The binder covered a largely nonpolar surface on a DUF222 domain-containing protein from Chloroflexota, formed by the side of a helix and the loop leading into it, with a serine-bearing stretch from earlier in the chain at one edge. Every structure and every effect on binding described here was computed, not measured in a laboratory.

Target sequence: MNPLDEKTVEAVQQRAKDGRLGCADAFQIAGDLAVSPSMVGRAADALDVRLARCQLGLFGYGERKRIIVPAESVTADLEQAIREGLILGRLPCAVAWAIAVRFGIPRLEVASAAEKLEISLGQCQLGAF

Starting design, a 63-residue minibinder: SNTLTRADFAALEALPRRFREAMRKGKESLAKYYISRMFRAAGDGDARTLRRLNREFIRRLAQ

Structure prediction before any mutation:
């Protein structure tokens, strides 16, 4: 386990608002400081800062509400990609992002497809789930 | 900035299949090692490390 980076802790402190740090902001910190997203998540935990506005829609939307709505339909190709993407029965966050890139669709749309298929997301890159 | 290509994302998308292969071969520890580090490299935008880890994982999984 790598020690917490002091610059990362400071960046989380500066960007957090009302004790919350958006998922996208966390990734921007990781990129700006060349640290892993998991390091940013650990810094947020150490500061008792909650992660919010999950880019897959799972958490952090007002009182921890998720905003994922099941898709009306899922194409066969997308369903196959999601089902082939499972690790221990869950679709990892990073795999969901990769599927979004391949299909040219928003990340939230991959999450909505998984919801329709009754497949849980897992392995948040920031450690929130 | 993150410089991962579509091929790099394809490598990430292949990891669940490689995990299942590893489980069939009794190589769970090997898969956990490489998969976690590949996700980390991808999050860091470190395509060179991601590609090296991918080649090593494939090679060691075949052994």
């Amino acid at each position: 386990m790598n020690p917490l980076d002091e610059k990362t802790v400071e960046a989380v402190q500066q960007r957090a608002k009302d004790g919350r740090l958006g998922c996208a902001d966390a990734f921007q910190i990781a990129g700006d400081l060349a640290v892993s997203p998991s390091m940013v998540g650990r810094a947020a935990d150490a500061l008792d800062v909650r992660l919010a506005r999950c880019q897959l829609g799972l958490f952090g939307y007002g009182e921890r509400k998720r905003i994922i709505v099941p898709a009306e339909s899922v194409t066969a190709d997308l369903e196959q990609a999601i089902r082939e993407g499972l690790i221990l029965g869950r679709l990892p966050c990073a795999v969901a992002w990769a599927i979004a890139v391949r299909f040219g669709i928003p990340r939230l749309e991959v999450a909505s497809a998984a919801e329709k298929l009754e497949i849980s997301l897992g392995q948040c890159q920031l450690g929130a789930f | 900035s993150n410089t991962l290509t579509r091929a790099d994302f394809a490598a990430l998308e292949a990891l669940p299949r490689r995990f299942r292969e590893a489980m069939r071969k009794g190589k769970e520890s090997l898969a956990k090692y490489y998969i976690s580090r590949m996700f980390r490299a991808a999050g860091d935008g470190d395509a060179r490390t991601l590609r090296r880890l991918n080649r090593e994982f494939i090679r060691r999984l075949a052994q």

At the start, the binder's first helix laid F9 against target A98 and V101, P16 against G85 and I87, and F19 against L88. Binder E13 formed a salt bridge with target R102, and R20 hydrogen-bonded to the backbone of target E84. From the second helix, F39 covered target I87, P92, A94 and V95, while D44 rested on S36. Each mutant was made from the working design, the best so far, and compared with it.

R20→Q was disfavored by the calculation. The arginine had lain against target E84 and bonded to its backbone; with glutamine, the binder had no reliable placement. Glutamine is shorter and uncharged, so it may have reached that backbone less well.

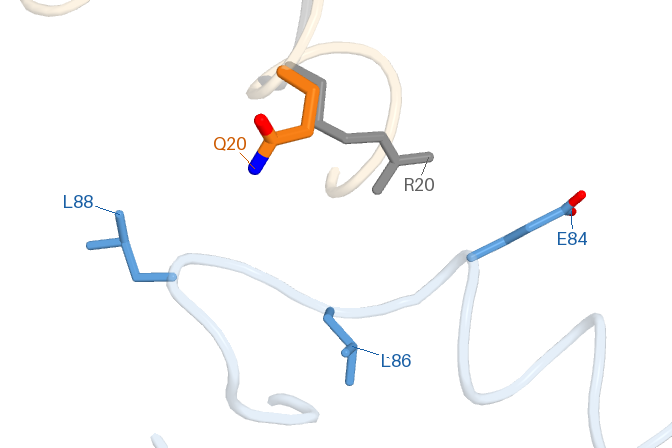
Binder R20→Q overlaid on the earlier pose near target E84, L86 and L88, with the old side chain gray, the new one orange and target residues blue. The close-ups each come from a single predicted structure, whose polar contacts are dashed; the discussion ignores those that don't recur across predictions.

With E13→Q and R20→Y together, computed binding went down. The pair removed the salt bridge to target R102 and the arginine that held E84, and no dependable pose emerged. Either loss could have been responsible.

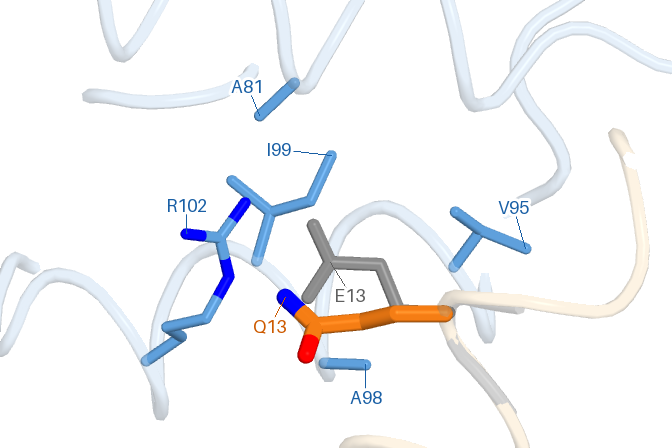
Binder E13→Q overlaid on the earlier pose near target A98, I99 and R102.

A42→F was favored by the calculation and entered the working design. The alanine, on the second helix, had made no consistent contact, whereas the ring reached target A94, W97 and Q125. It probably buried nonpolar surface that a methyl group had left uncovered.

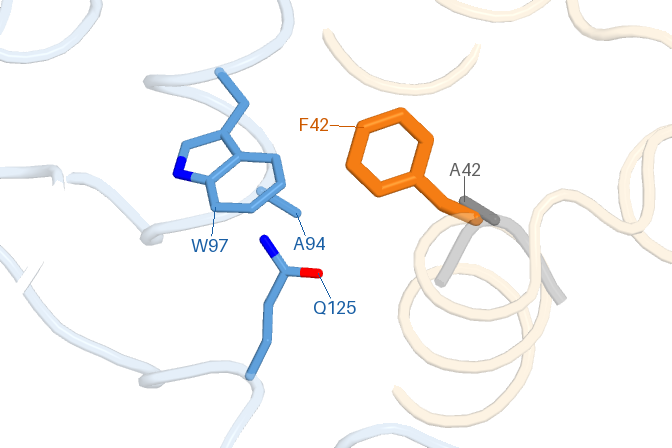
Binder A42→F with target A94, W97 and Q125.

Computed binding went up with F9→Y and R40→Q, and both were kept. The tyrosine sat on target A98 and V101 as the phenylalanine had. At position 40, arginine had leaned on target S36, while glutamine only grazed S38. Neither change clearly accounted for the gain.

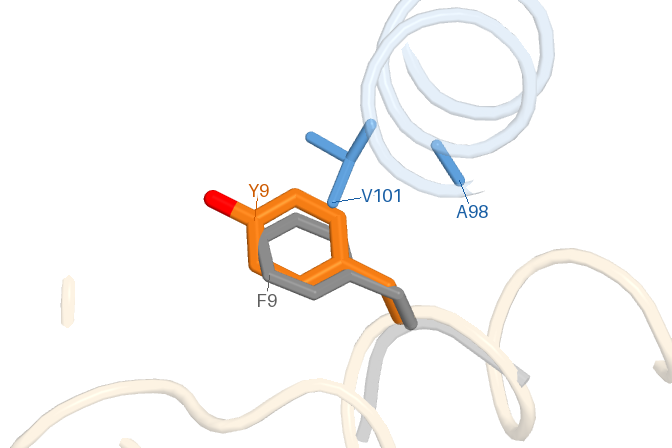
Binder F9→Y with target A98 and V101.

The mutant carrying F39→Y and D44→F was disfavored by the calculation. Position 39 let go of target P92, A94 and V95, and position 44 lost its backbone hydrogen bond to S36. The binder shifted: Y9 met target W97, R20 bonded to the L86 backbone and M38 reached I87, but F19 and I35 lost their packing. A hydroxyl on a nonpolar patch and a ring at a polar one were both plausible causes.

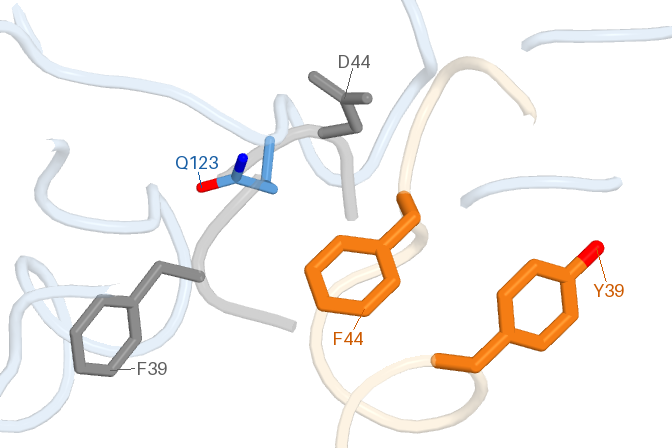
Binder D44→F and F39→Y near target Q123, with the old binder overlaid on the new pose.

For F19→L with F39→D, computed binding went down sharply. The rings had covered target I87 and L88, and P92, A94 and V95, respectively; without them the pose was uncertain. Burying a carboxylate would be costly, though the smaller residue at 19 may also have contributed.

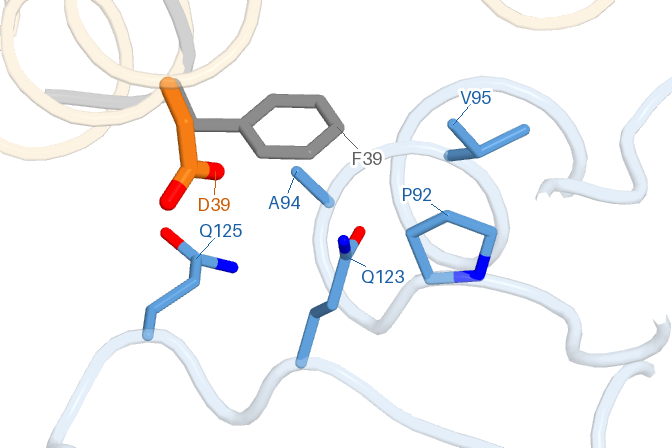
Binder F39→D overlaid on the earlier pose near target P92, A94 and V95.

F39→K, on its own, was strongly disfavored by the calculation. No trustworthy pose remained once the ring was gone. Target P92, A94 and V95 offer nothing to compensate a charge, and this patch seemed to need a wholly nonpolar partner.

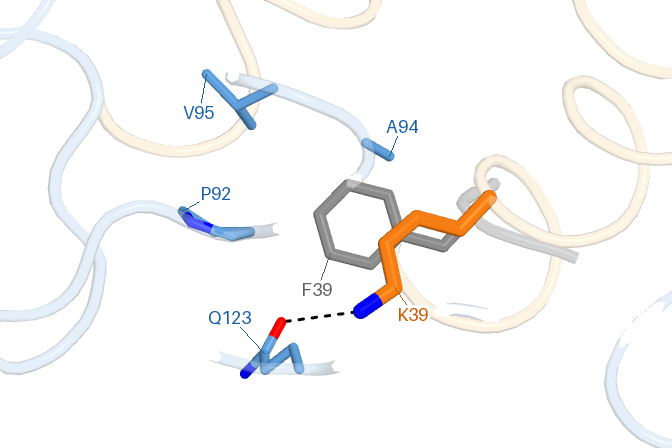
Binder F39→K with target P92, A94 and V95.

Combining L12→M and F19→I sent computed binding far down. Leucine had packed against target A98, whereas methionine merely brushed V95. Isoleucine held target I87 but lost L88. Binder I35 also left I87 and F42 left W97, which new contacts from R20 to E84 and F39 to I87 evidently did not offset.

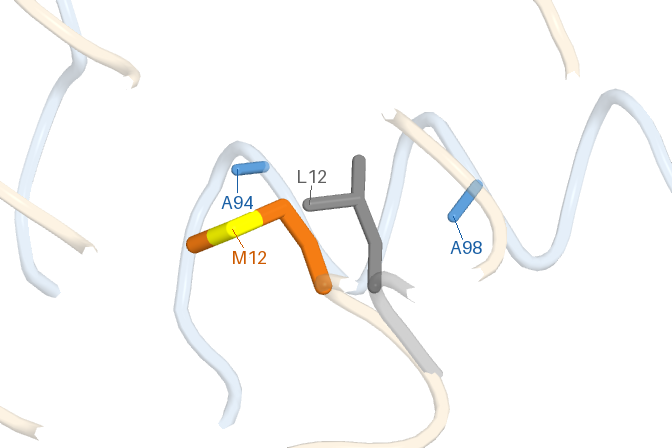
Binder L12→M with target A94 and A98.

The calculation favored R6→Y with M23→R, and both were carried forward. On the first helix, position 6 traded a hydrogen bond to the backbone of target V101 for ring packing on that valine. The new R23 just reached target L88, where methionine had made no regular contact. These modest changes did not show which mutation mattered.

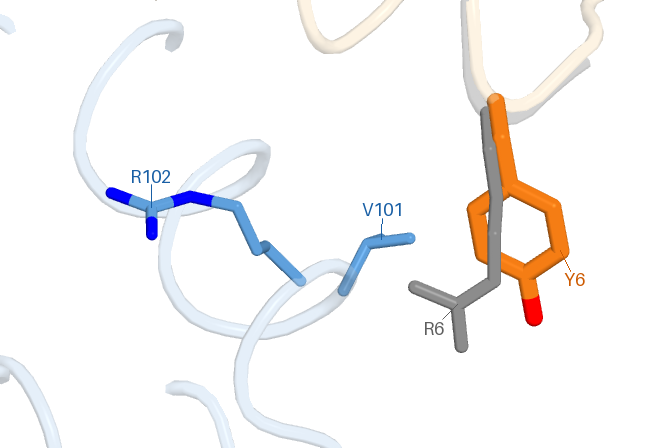
Binder R6→Y with target V101 and R102.

With D44→N, computed binding went up, and the asparagine joined the working design. Aspartate had rested on target S36; asparagine packed against A30 and V35 and hydrogen-bonded to the V35 backbone, while binder Q40 settled onto S38. A neutral amide can donate hydrogen bonds and is easier to bury than a carboxylate, which may explain the preference.

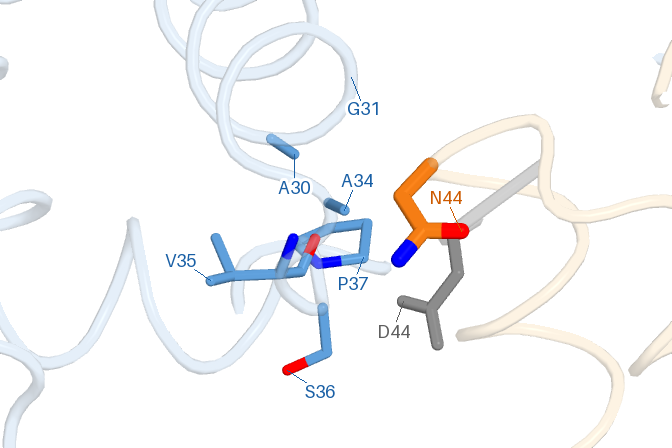
Binder D44→N with target A30, V35 and S36.

F19→Y was heavily disfavored by the calculation. The ring still lay on target I87 and L88, but on the other helix, binder Q40 lost its packing on S36 and its hydrogen bonds to S38. The hydroxyl may have nudged the whole binder, although the local contacts did not explain so large a drop.

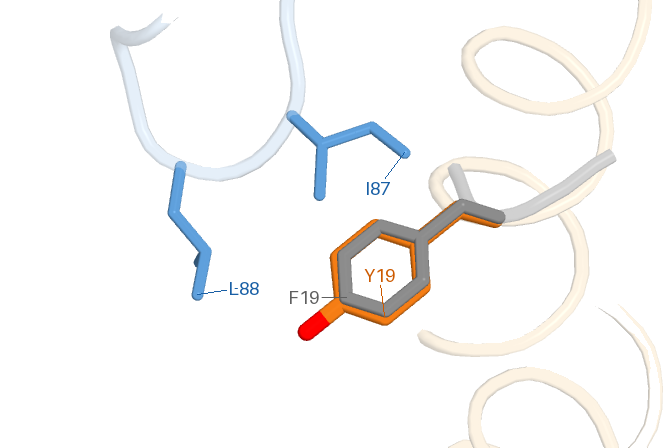
Binder F19→Y with target I87 and L88.

L12→M alone left computed binding essentially unchanged and was not kept. Firm packing on target A98 became light contact with A94, V95 and A98; binder F39 gained Q123 and F42 lost Q125. This tolerance pointed to F19→I as the likelier culprit in the earlier pair, although the working design had since changed.

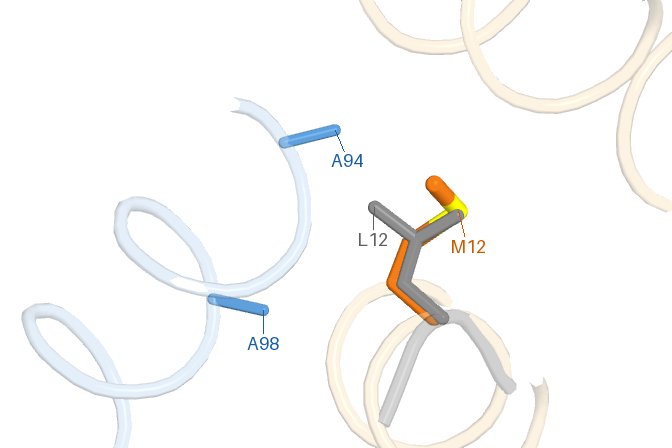
Binder L12→M with target A94 and A98.

E13→T was neither favored nor disfavored, so the glutamate stayed. Threonine kept the packing on target A98, I99 and R102 and replaced the salt bridge to R102 with a hydrogen bond, while binder F42 lost Q125. The charge itself thus appeared dispensable.

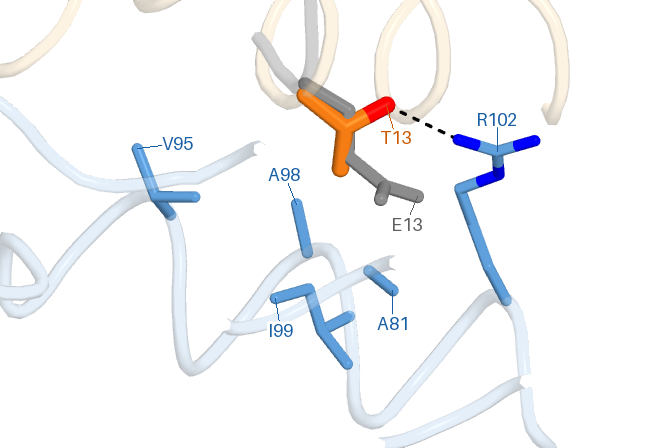
Binder E13→T with target A98, I99 and R102.

With E13→M, computed binding went down steeply. Methionine still packed on target A98 and I99 but made no contact with R102. Binder F42 again lost Q125, but that had been tolerated with threonine, so the likelier cause was leaving the target's arginine without a polar partner.

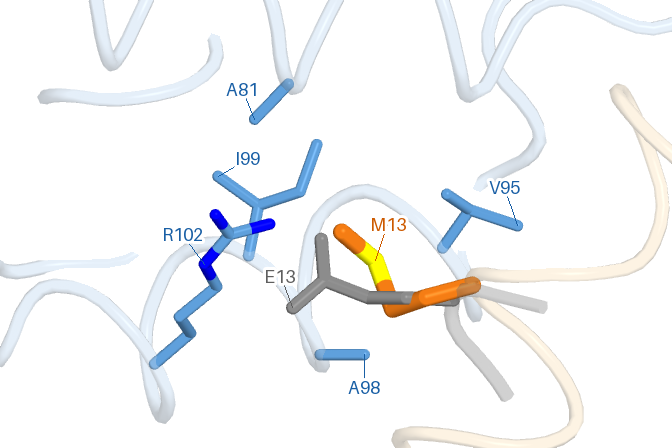
Binder E13→M with target A98, I99 and R102.

The calculation strongly disfavored Y9→E. The ring had covered target A98 and V101, and the glutamate mutant could not be placed with confidence. Those nonpolar residues presumably suited phenylalanine or tyrosine far better than a charge.

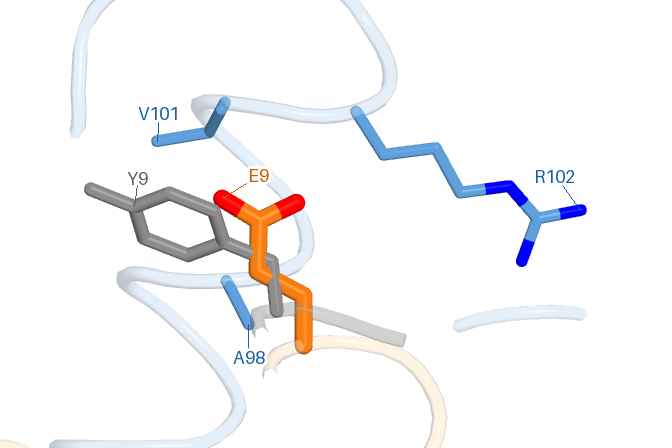
Binder Y9→E with target A98, V101 and R102.

Y9→F with F42→A also drove computed binding far down, leaving no convincing pose. Phenylalanine had earlier made the same contacts as tyrosine at 9, so suspicion fell on losing the ring against target A94, W97 and Q125. Still, both mutations restored starting residues, and this mutant could not separate their effects.

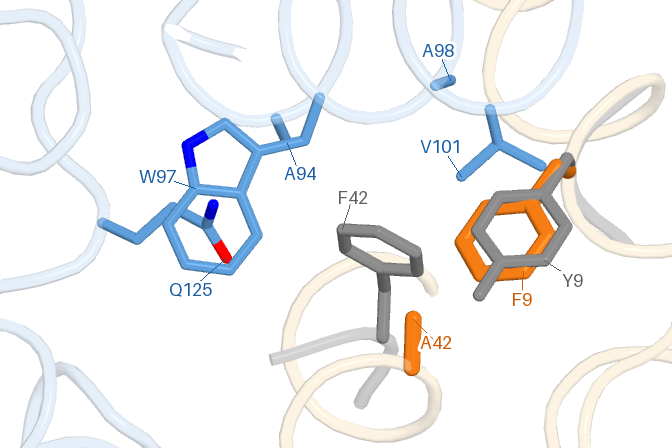
Binder Y9→F and F42→A with target A94, W97, A98, V101 and Q125.

L12→A with R20→H was strongly disfavored, and the binder's position became uncertain. Alanine was probably too short to replace leucine on target A98, and histidine too short to reach the E84 backbone as arginine had. Either or both could have mattered.

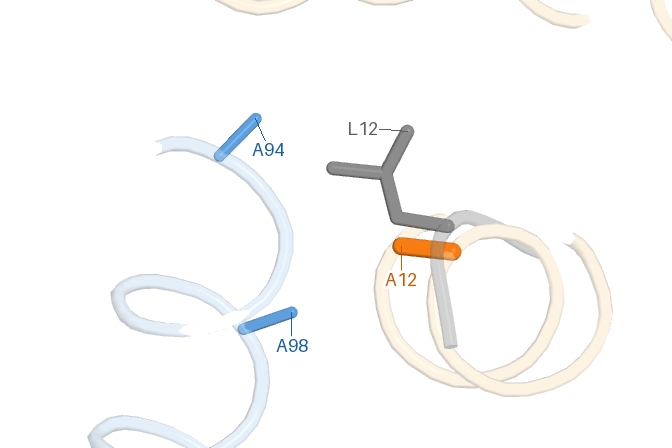
Binder L12→A overlaid on the earlier pose near target A94 and A98.

Under F19→L and I35→V, computed binding went down by a wide margin. Leucine kept target I87 but missed L88, and valine no longer touched I87 consistently. Binder E13 also lost A98, and Q40 its hydrogen bonds to S38. Shrinking both side chains probably loosened the grip on this loop.

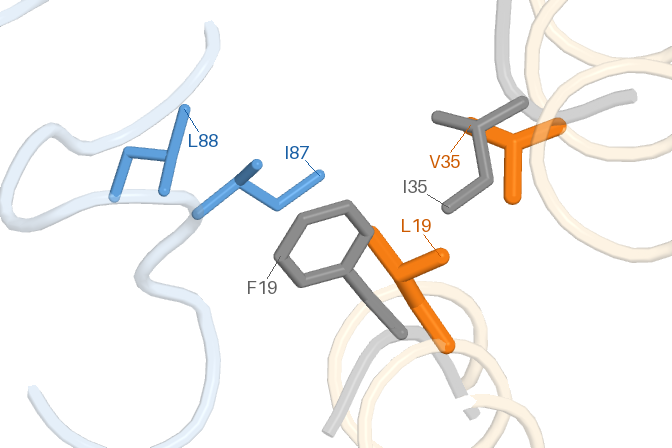
Binder F19→L and I35→V with target I87 and L88.

The best design overall carried R6→Y, F9→Y, M23→R, R40→Q, A42→F and D44→N. The calculation favored it far above the start and predicted its interface with confidence.

Final design: SNTLTYADYAALEALPRRFREARRKGKESLAKYYISRMFQAFGNGDARTLRRLNREFIRRLAQ

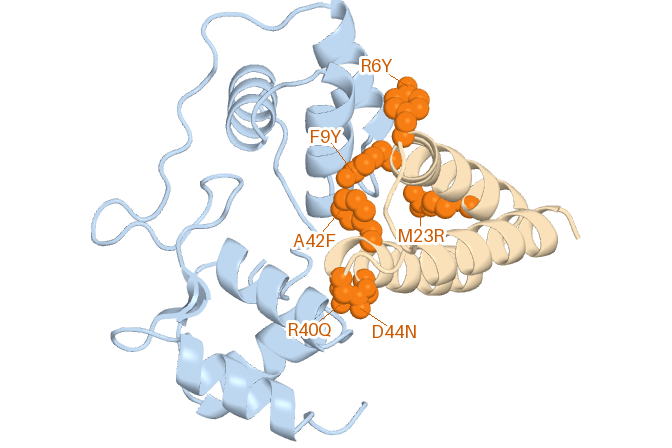
The final complex, with the target pale blue, the binder pale orange and side chains differing from the start as orange spheres.

For this target, the predictions favored a core of aromatic rings on nonpolar surface: binder Y9 on target A98 and V101, F19 on I87 and L88, F39 on P92, A94 and V95, and F42 on A94, W97 and Q125. Leucine or methionine served at 12, while P16 and I35 helped cover target I87. Around that core they favored polar partners: glutamate or threonine at 13 for target R102, arginine at 20 for the E84 backbone, and asparagine at 44 for the V35 backbone. Binder Q40 bonded to target S38 and the Q125 backbone, though it was never tested alone.

The predictions argued against a charge at 9 or 39, a nonpolar residue at 13, and even an added hydroxyl at 19. Smaller side chains at 12, 19, 35 or 42 were also disfavored, though only in paired mutations, so that warning is less certain.